# Minibinder changes against an Acetobacter Mor transcription activator domain-containing protein

The target is a Mor transcription activator domain-containing protein from Acetobacter.

Target sequence: MTISAPHTISWLVDAVGDDVALQFLESCAGQRLTVPMKADGSRLASLYGEDVARAICARHGGLHWFVPTCKSWRVAHYARMGMTVNEMAQRAGITFQGVHALLKSGGGRPPRERSVDPRQPDLF

Starting minibinder: SREREAIRIFRRKLRRLGIRPDEAILRRYRALAREFREEGVPFGDESFARSIAFTVIDLLARQ

The predicted pose of the binder on its target:
Amino acid sequence: MTISAPHTISWLVDAVGDDVALQFLESCAGQRLTVPMKADGSRLASLYGEDVARAICARHGGLHWFVPTCKSWRVAHYARMGMTVNEMAQRAGITFQGVHALLKSGGGRPPRERSVDPRQPDLF
Amino acid sequence: SREREAIRIFRRKLRRLGIRPDEAILRRYRALAREFREEGVPFGDESFARSIAFTVIDLLARQ
Repeated sequence: MTISAPHTISWLVDAVGDDVALQFLESCAGQRLTVPMKADGSRLASLYGEDVARAICARHGGLHWFVPTCKSWRVAHYARMGMTVNEMAQRAGITFQGVHALLKSGGGRPPRERSVDPRQPDLF
Repeated sequence: SREREAIRIFRRKLRRLGIRPDEAILRRYRALAREFREEGVPFGDESFARSIAFTVIDLLARQ
């Protein structure tokens, strides 16, 4: 099953693949980055690789960029990896109910365990 | 009017690249703007309109 990236990040996914783009988002989603003018020799390249830095600098070099959260796309990937709803909520920074809503709208599988009352307080 | 301002920035970006923003392109803008908001990009941020313009350019290049 192919998990389509939203247009907010599909250009990065096209350049570096799902796994690398997902790792970048886990570090930077929801942050506002000051993007260097050039990728070569940048801290961005040092942290995330030259291909990531090149793609980001090509669009946003020398400017600020608000990194999208991509919650639905990330939750779909976490579900494919076999994560529980609690793990997905932690990784994506959303509530238990938010994960259920995203899985339903994104076509993902239901969580495999429901031993905890979903009205319990946030597990963080 | 934040929406009008964002559309104005978007149109200006495309025109500077030699692309005439017709009604089909504006319809694409509106669909992408909804998607961007759902993905948490703050409405009215400078990167909002710029990112949509780049996405439109990418889609046109594939035609």

All structures and binding effects described here are computed predictions, and none has been measured.

## 1. F to P at position 54

The mutant with F to P at position 54 has been compared with the reference, which is the starting design. Its predicted binding is worse. The binder's F54 sits in helix 3 and rests against the target's R59. With proline there, the model cannot place the binder reliably. Proline lacks both the broad ring and the backbone NH needed in mid-helix, so it probably disturbs the helix as well as the contact. F54 stays.

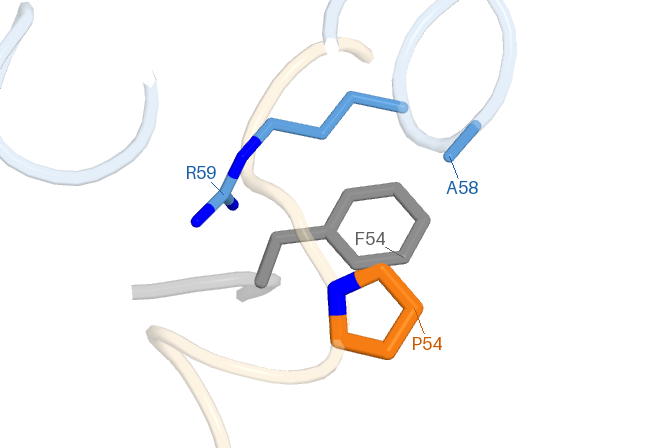
F to P at position 54 is overlaid on the earlier pose near the target's A58 and R59, with the old side chain gray, the new one orange and target residues blue. In every panel, a dashed line is a polar contact in that particular model; the description keeps to bonds found in a majority of the models.

## 2. R to E at position 11, L to R at position 17

Together, R to E at position 11 and L to R at position 17 push predicted binding upward. Both lie in the binder's helix 1, and neither keeps in touch with the target before or after, so contacts do not explain the gain. An effect on the binder's own fold or surface charge is possible, though it cannot be assigned to either change. This mutant becomes the reference.

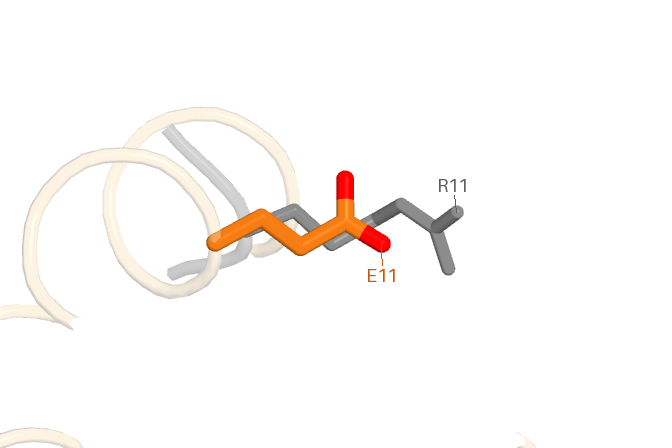
R to E at position 11 is shown with no target residue near enough to draw.

## 3. D to N at position 58

The expected effect on affinity of D to N at position 58 is strongly detrimental. The binder's D58, in helix 3, forms a salt bridge with the target's R59, and the mutant has no dependable bound structure. Asparagine is nearly the same shape as aspartate but neutral, which suggests that the negative charge is what this site needs. D58 is kept.

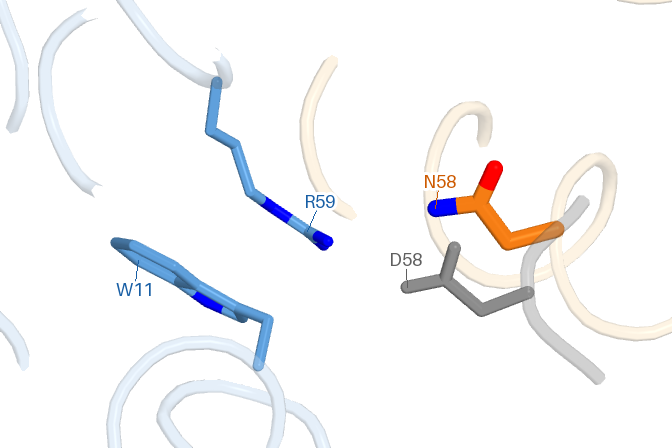
D to N at position 58 is shown with the target's W11 and R59.

## 4. E to D at position 39

Binding after E to D at position 39 is predicted to be stronger. The binder's E39, at the end of helix 2, lies against the target's P6 and T8, hydrogen-bonds to T69 through its backbone and reaches the backbone of C70 with its side chain.

Aspartate keeps the P6, T8 and T69 contacts, adds a hydrogen bond to T8 and settles against C70, now bonding to it backbone to backbone. The binder's D45 also comes to rest on the target's F66. The shorter acid seems to let the helix end fit more snugly against these target loops. D39 joins the reference.

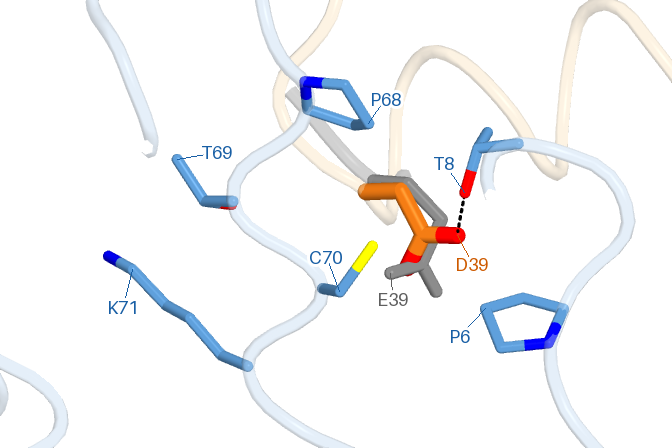
E to D at position 39 is shown among the target's P6, T8, P68, T69, C70 and K71.

## 5. E to L at position 35, D to E at position 45

Set against the reference, the mutant with E to L at position 35 and D to E at position 45 is predicted to bind far worse. In the binder's helix 2, E35 hydrogen-bonds to both the side chain and the backbone of the target's H7. The binder's loop residue D45 pairs with the target's R32 and leans on F66.

The mutant's placement is uncertain. Leucine cannot make the glutamate's hydrogen bonds, whereas the change at 45 preserves the charge. Position 35 is therefore the likelier cause, although it is not tested alone. Both changes are dropped.

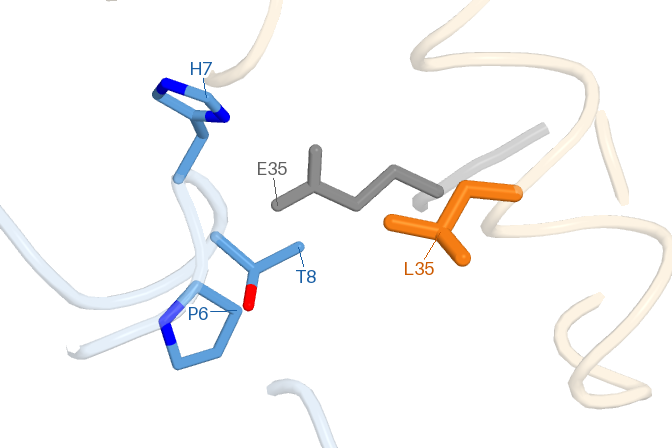
E to L at position 35 is overlaid on the earlier pose beside the target's P6, H7 and T8.

## 6. S to N at position 51

Changing S to N at position 51 pushes predicted binding downward. The binder's S51, in helix 3, only grazes the target's H60 and W65, while asparagine makes firmer contact with H60. That extra contact does not account for the loss. The larger amide may be costly to fit or to strip of water here. Serine stays.

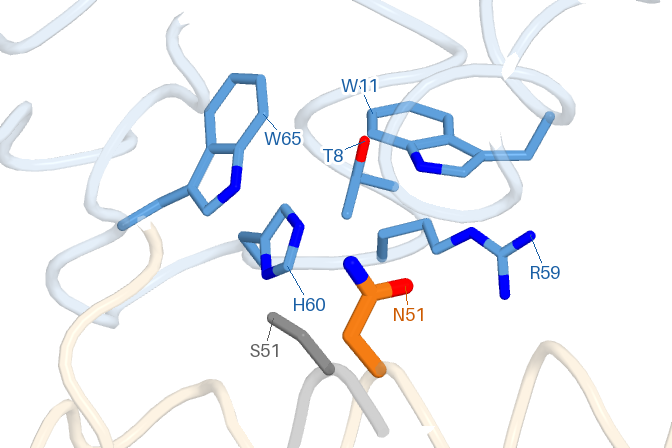
S to N at position 51 is shown with the target's T8, W11, R59, H60 and W65.

## 7. D to L at position 45, R to E at position 50

The computed effect on affinity of D to L at position 45 with R to E at position 50 is severely detrimental. Leucine in the binder's loop gives up the salt bridge to the target's R32 and the contact with F66. In helix 3, R50 hydrogen-bonds to the target's H60 and the backbone of H64 while lying along L63, but glutamate merely brushes L63.

The binder's E46 also loses the target's R32, and its S47 loses W65 and the F66 backbone. This whole stretch appears to let go of the target strand, and the pair cannot show how much each change contributes. Neither is kept.

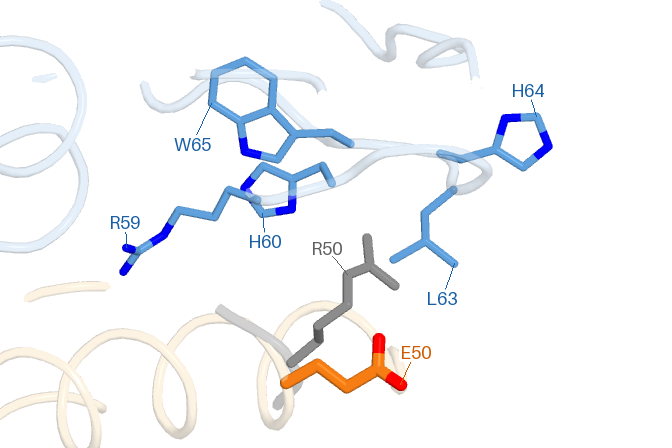
R to E at position 50 is shown with the target's R59, H60, L63, H64 and W65.

## 8. L to I at position 32

Binding after L to I at position 32 is expected to be much weaker. The binder's L32, in helix 2, sits against the target's H7, and the isoleucine mutant yields no trustworthy complex. The two side chains have the same volume, but isoleucine branches next to the backbone and suits a helix less well. Shape, and not just hydrophobicity, seems to matter here. L32 remains.

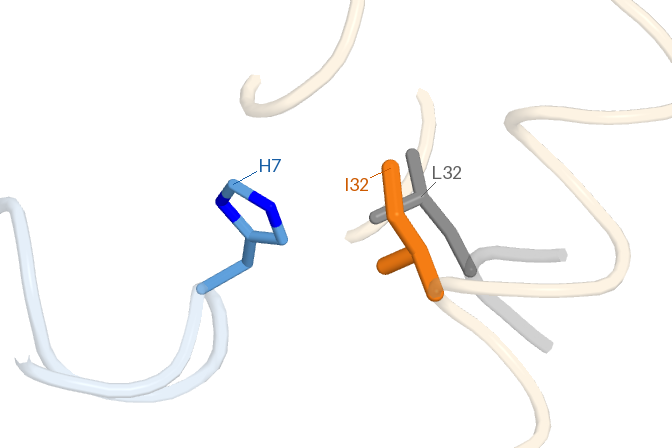
L to I at position 32 is shown beside the target's H7.

## 9. G to I at position 40

The mutant with G to I at position 40 is judged far worse than the reference in predicted binding. The binder's G40 follows helix 2 and only skims the target's F66 and T69. With isoleucine, the model finds no convincing way to dock. Glycine allows turns that branched residues resist, so the change may distort the loop between the contacts made by the binder's D39 and V41. G40 is retained.

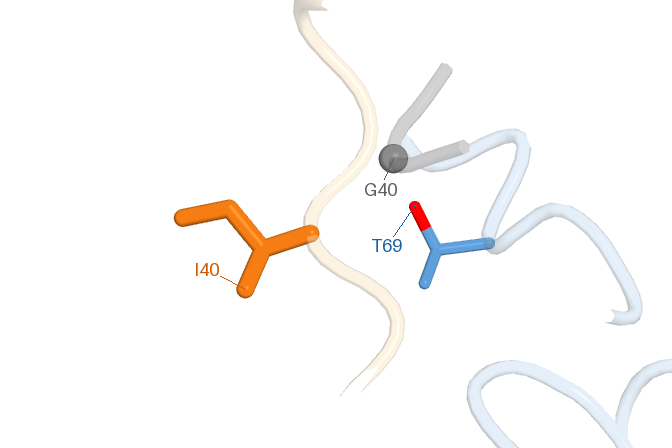
G to I at position 40 is overlaid on the earlier pose near the target's T69.

## 10. I to T at position 9

Changing I to T at position 9 moves predicted binding upward. Neither residue makes lasting contact with the target from this position in helix 1. Elsewhere, the binder's R50 now lies against the target's H60 in addition to hydrogen-bonding to it. A smaller, more polar residue might shift how the helices sit together, but the contacts establish no such link. T9 is carried forward.

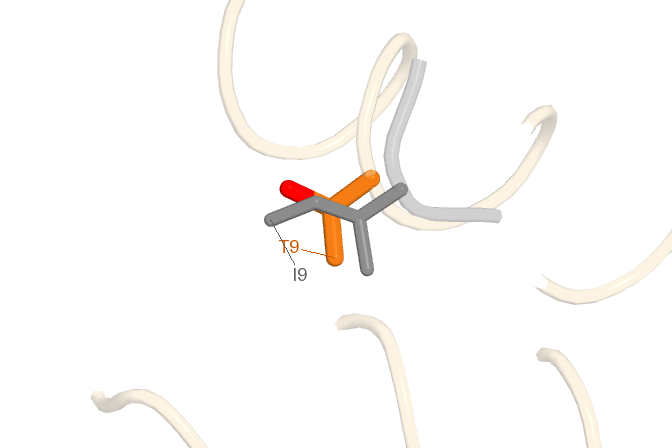
I to T at position 9 is shown with no target residue within drawing range.

## 11. E to R at position 46, F to Y at position 54

The expected effect on affinity of E to R at position 46 with F to Y at position 54 is strongly detrimental. At the start of the binder's helix 3, E46 forms a salt bridge with the target's R32 and hydrogen-bonds to H64. Arginine keeps none of this, whereas tyrosine at 54 still rests on the target's R59.

The binder's E35 gains contact with the target's P6, and its R50 loses close packing with H60. Repulsion between the new arginine and the target's R32 is plausible, but the tyrosine cannot be cleared. The reference stands.

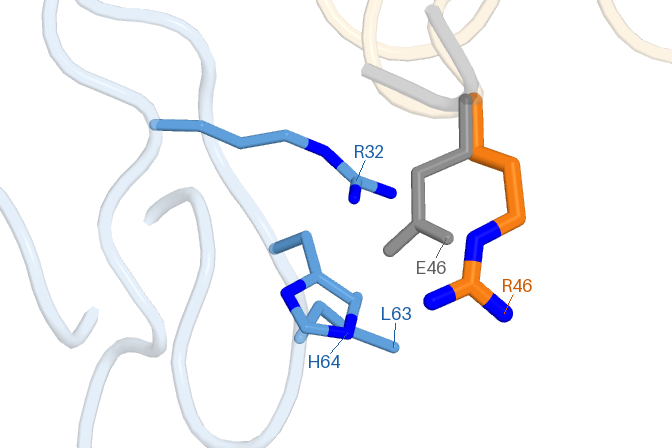
E to R at position 46 is shown with the target's R32, L63 and H64.

## 12. Positions 46, 50, 51 and 54

Binding after E to K at position 46, R to A at position 50, S to A at position 51 and F to Q at position 54 is predicted to be much weaker. All lie in the binder's helix 3. K46 abandons the target's R32 and H64, and A50 no longer reaches H60, L63 or H64. A51 remains marginal, and Q54 still meets the target's R59.

The binder's S47 also leaves the target's W65. New contacts from the binder's E35 to P6 and T55 to R59 evidently do not compensate. Losing R50 and placing a positive charge near the target's R32 are both plausible causes. None of the changes is kept.

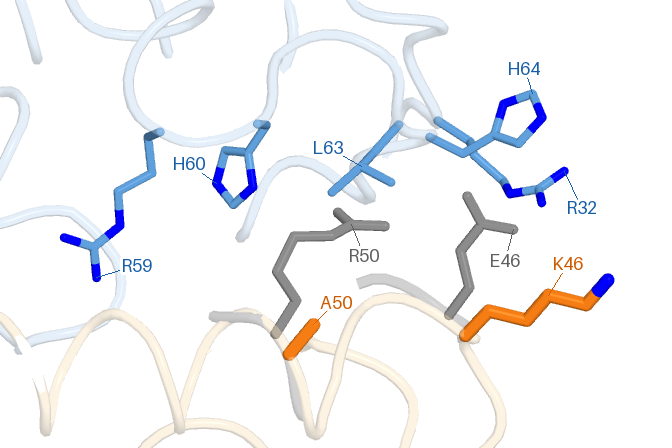
R to A at position 50 and E to K at position 46 are shown with the target's R32, R59, H60, L63 and H64.

## 13. Positions 3, 43, 46 and 61

This mutant carries E to R at position 3, F to Y at position 43, E to P at position 46 and A to R at position 61. Its predicted binding is better than that of the reference. Binder positions 3 (helix 1), 43 (loop) and 61 (helix 3) have no persistent target contact before or after. P46 gives up the glutamate's bonds to the target's R32 and H64 and only grazes R32.

The binder's E35 picks up the target's P6. Its D39 trades P6 for P68 and bonds to the C70 backbone through its side chain instead of its backbone.

These shifts do not clearly explain the gain, and no single change can take the credit. Proline often suits the first turn of a helix and, unlike arginine or lysine, would not repel the target's R32. The salt bridge from position 46 appears dispensable in this setting. All four changes enter the reference.

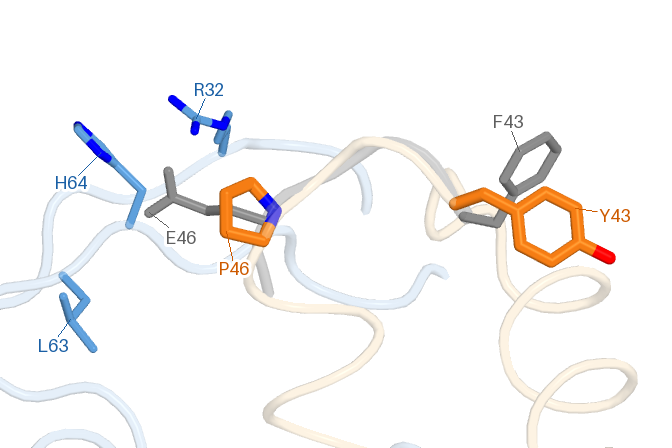
E to P at position 46 and F to Y at position 43 are shown with the target's R32, L63 and H64.

## 14. D to E at position 45, S to N at position 51

Combining D to E at position 45 with S to N at position 51 pushes predicted binding downward. The binder's E45 preserves the contacts with the target's R32 and F66. N51 goes well beyond serine's light touch, meeting the target's H60 and hydrogen-bonding to R59 and the T8 backbone.

However, the binder's D39 slips from the target's P68 and C70 backbone toward P6, and its R50 packs less closely with H60. As in mutant 6, asparagine adds contact without a predicted benefit, perhaps because it displaces better interactions nearby. Both changes are set aside.

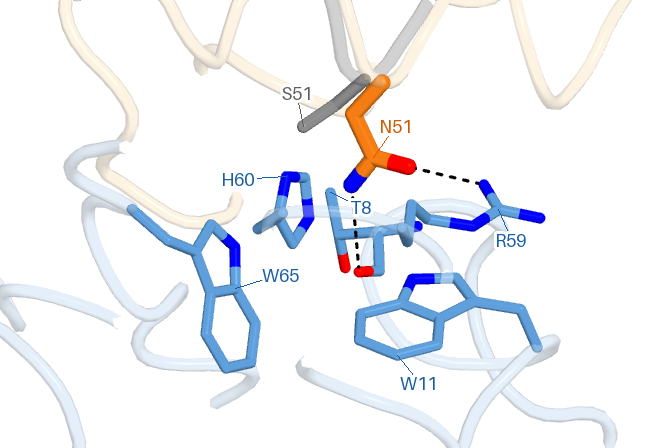
S to N at position 51 is shown among the target's T8, W11, R59, H60 and W65.

## 15. L to T at position 32, F to R at position 36

The modelled effect on affinity of L to T at position 32 with F to R at position 36 is severely detrimental. From helix 2, the binder's L32 and F36 both press on the target's H7, and F36 also covers T8. The mutant cannot be docked with confidence. Threonine shares the early branching of the isoleucine in mutant 8, and arginine replaces a nonpolar ring with a charge. Either could spoil this patch, and the reference is unchanged.

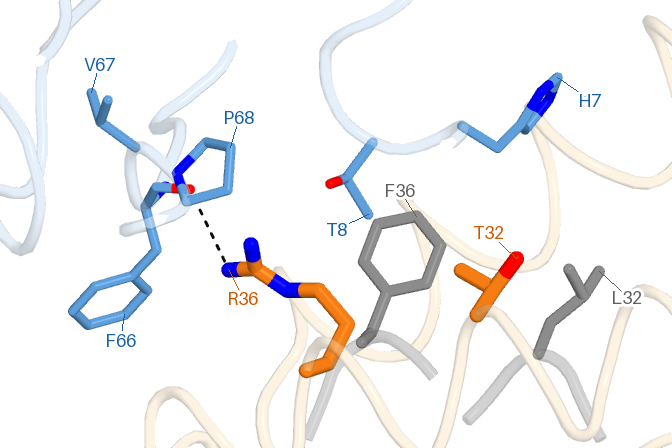
F to R at position 36 and L to T at position 32 are shown with the target's H7, T8, F66, V67 and P68.

## 16. R to E at position 50, F to R at position 54

Binding after R to E at position 50 and F to R at position 54 is expected to be weaker. The binder's E50 loses the target's H60 and H64 and retains only a faint contact with L63. R54 still lies along the target's R59 and adds a hydrogen bond to its backbone.

The binder's T55 also bonds to R59, while its D39 loses P68 and the C70 backbone. The gains around the target's R59 seem too small to replace what R50 provides. Neither change is adopted.

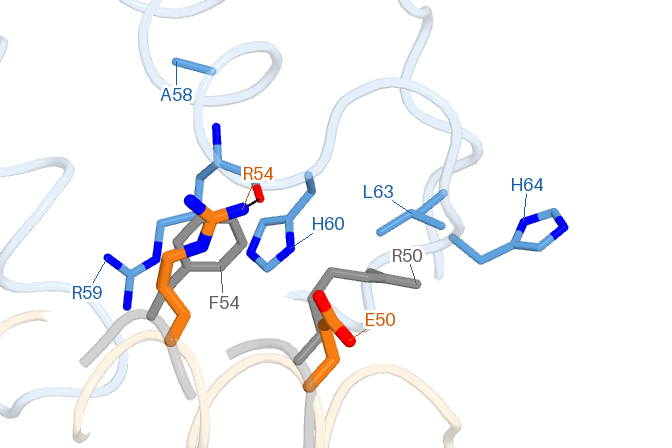
R to E at position 50 and F to R at position 54 are shown with the target's A58, R59, H60, L63 and H64.

## 17. V to R at position 41

Compared with the reference, the mutant with V to R at position 41 has far worse predicted binding. The binder's loop residue V41 nestles against the target's F66 and P68, and with arginine no reliable bound position emerges. A long, charged side chain is probably a poor match for this compact nonpolar site. V41 stays.

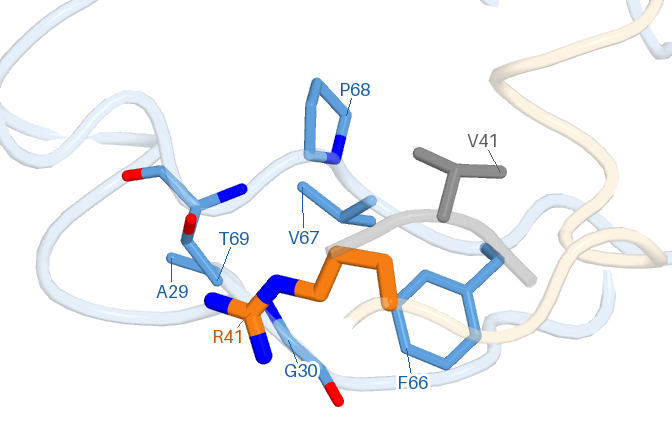
V to R at position 41 is overlaid on the earlier pose near the target's F66, V67, P68 and T69.

## 18. Positions 41, 46, 47 and 54

Together, V to I at position 41, P to K at position 46, S to D at position 47 and F to N at position 54 push predicted binding sharply downward. In the reference, the binder's V41 meets the target's F66 and P68, its P46 grazes R32 and its F54 rests on R59. Its S47 sits against the target's W65 and hydrogen-bonds to the F66 backbone.

The mutant's docking is too uncertain to read contacts from. Isoleucine may crowd the loop, lysine may repel the target's R32, aspartate may bury a charge beside W65, and asparagine offers less surface than phenylalanine. These effects cannot be separated, and all the changes are discarded.

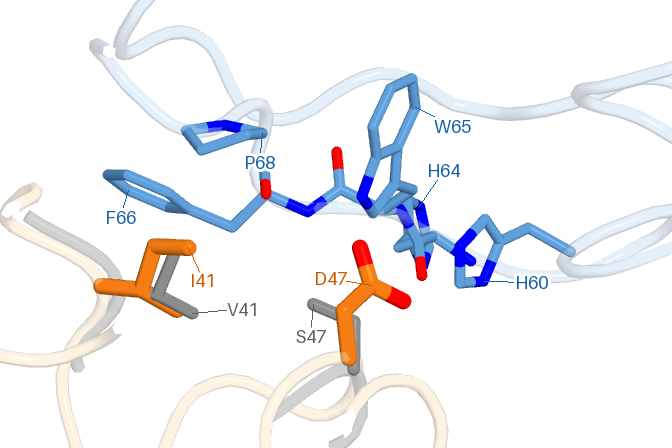
S to D at position 47 and V to I at position 41 are overlaid on the earlier pose near the target's H60, H64, W65, F66 and P68.

## 19. R to E at position 50

The expected effect on affinity of R to E at position 50 alone is strongly detrimental. The binder's E50 loses the hydrogen bonds to the target's H60 and H64 backbone and only brushes L63 and H64. The binder's D39 moves from P68 and the C70 backbone toward P6, and its V41 leaves F66, although its T55 gains a bond to R59.

Glutamate is shorter than arginine and cannot donate the same hydrogen bonds, which probably explains why the loss spreads. Mutant 16 makes this change on the same reference with a milder result, suggesting that R54 partly compensates there. R50 is kept.

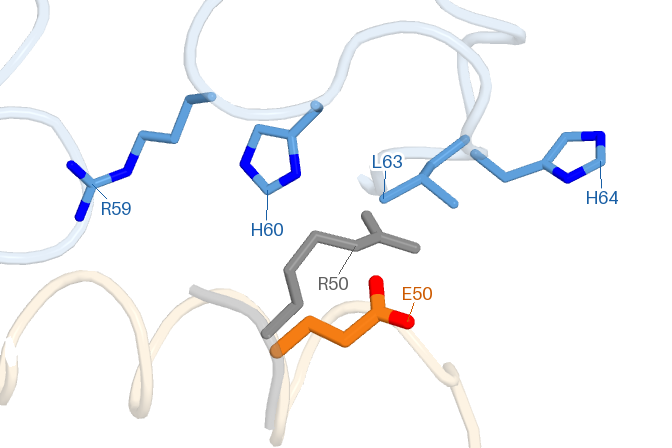
R to E at position 50 is shown beside the target's R59, H60, L63 and H64.

## The best design and what the target favors

The best design is mutant 13, which has a confidently modelled interface and is predicted to bind far better than the start. It carries R3, T9, E11, R17, D39, Y43, P46 and R61.

Final sequence: SRRREAIRTFERKLRRRGIRPDEAILRRYRALAREFREDGVPYGDPSFARSIAFTVIDLLRRQ

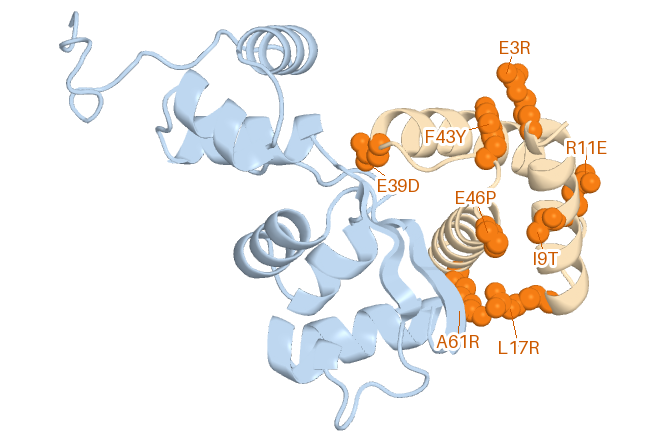
The final complex is shown with the target pale blue, the binder pale orange and the side chains that differ from the start as orange spheres.

Around the target's P6, H7 and T8, the predictions favor nonpolar packing from the binder's L32 and F36, with hydrogen bonds from E35 and further contact from T55. At position 39 they prefer the short aspartate, which links the target's T8 to P68, T69 and C70. In the following loop, they favor glycine at 40 and the compact V41 and P42 against the target's F66, with V41 also reaching P68.

Along the target's strand and neighboring helix, the favored binder has an acid at 45 for R32, a small hydroxyl at 47 for W65 and the F66 backbone, and arginine at 50 for H60, L63 and H64. The target's R59 is best served by a negative charge at 58 and a broad side chain at 54.

The predictions argue against isoleucine at binder positions 32 and 40, arginine at 41, glutamate at 50, asparagine at 51 or 58, and proline at 54. A positive charge at 46 is also suspect, though it is only tested alongside other changes. Extra contacts do not guarantee better predicted binding, and several of the favored changes lie away from the interface, where the contacts leave their role unexplained.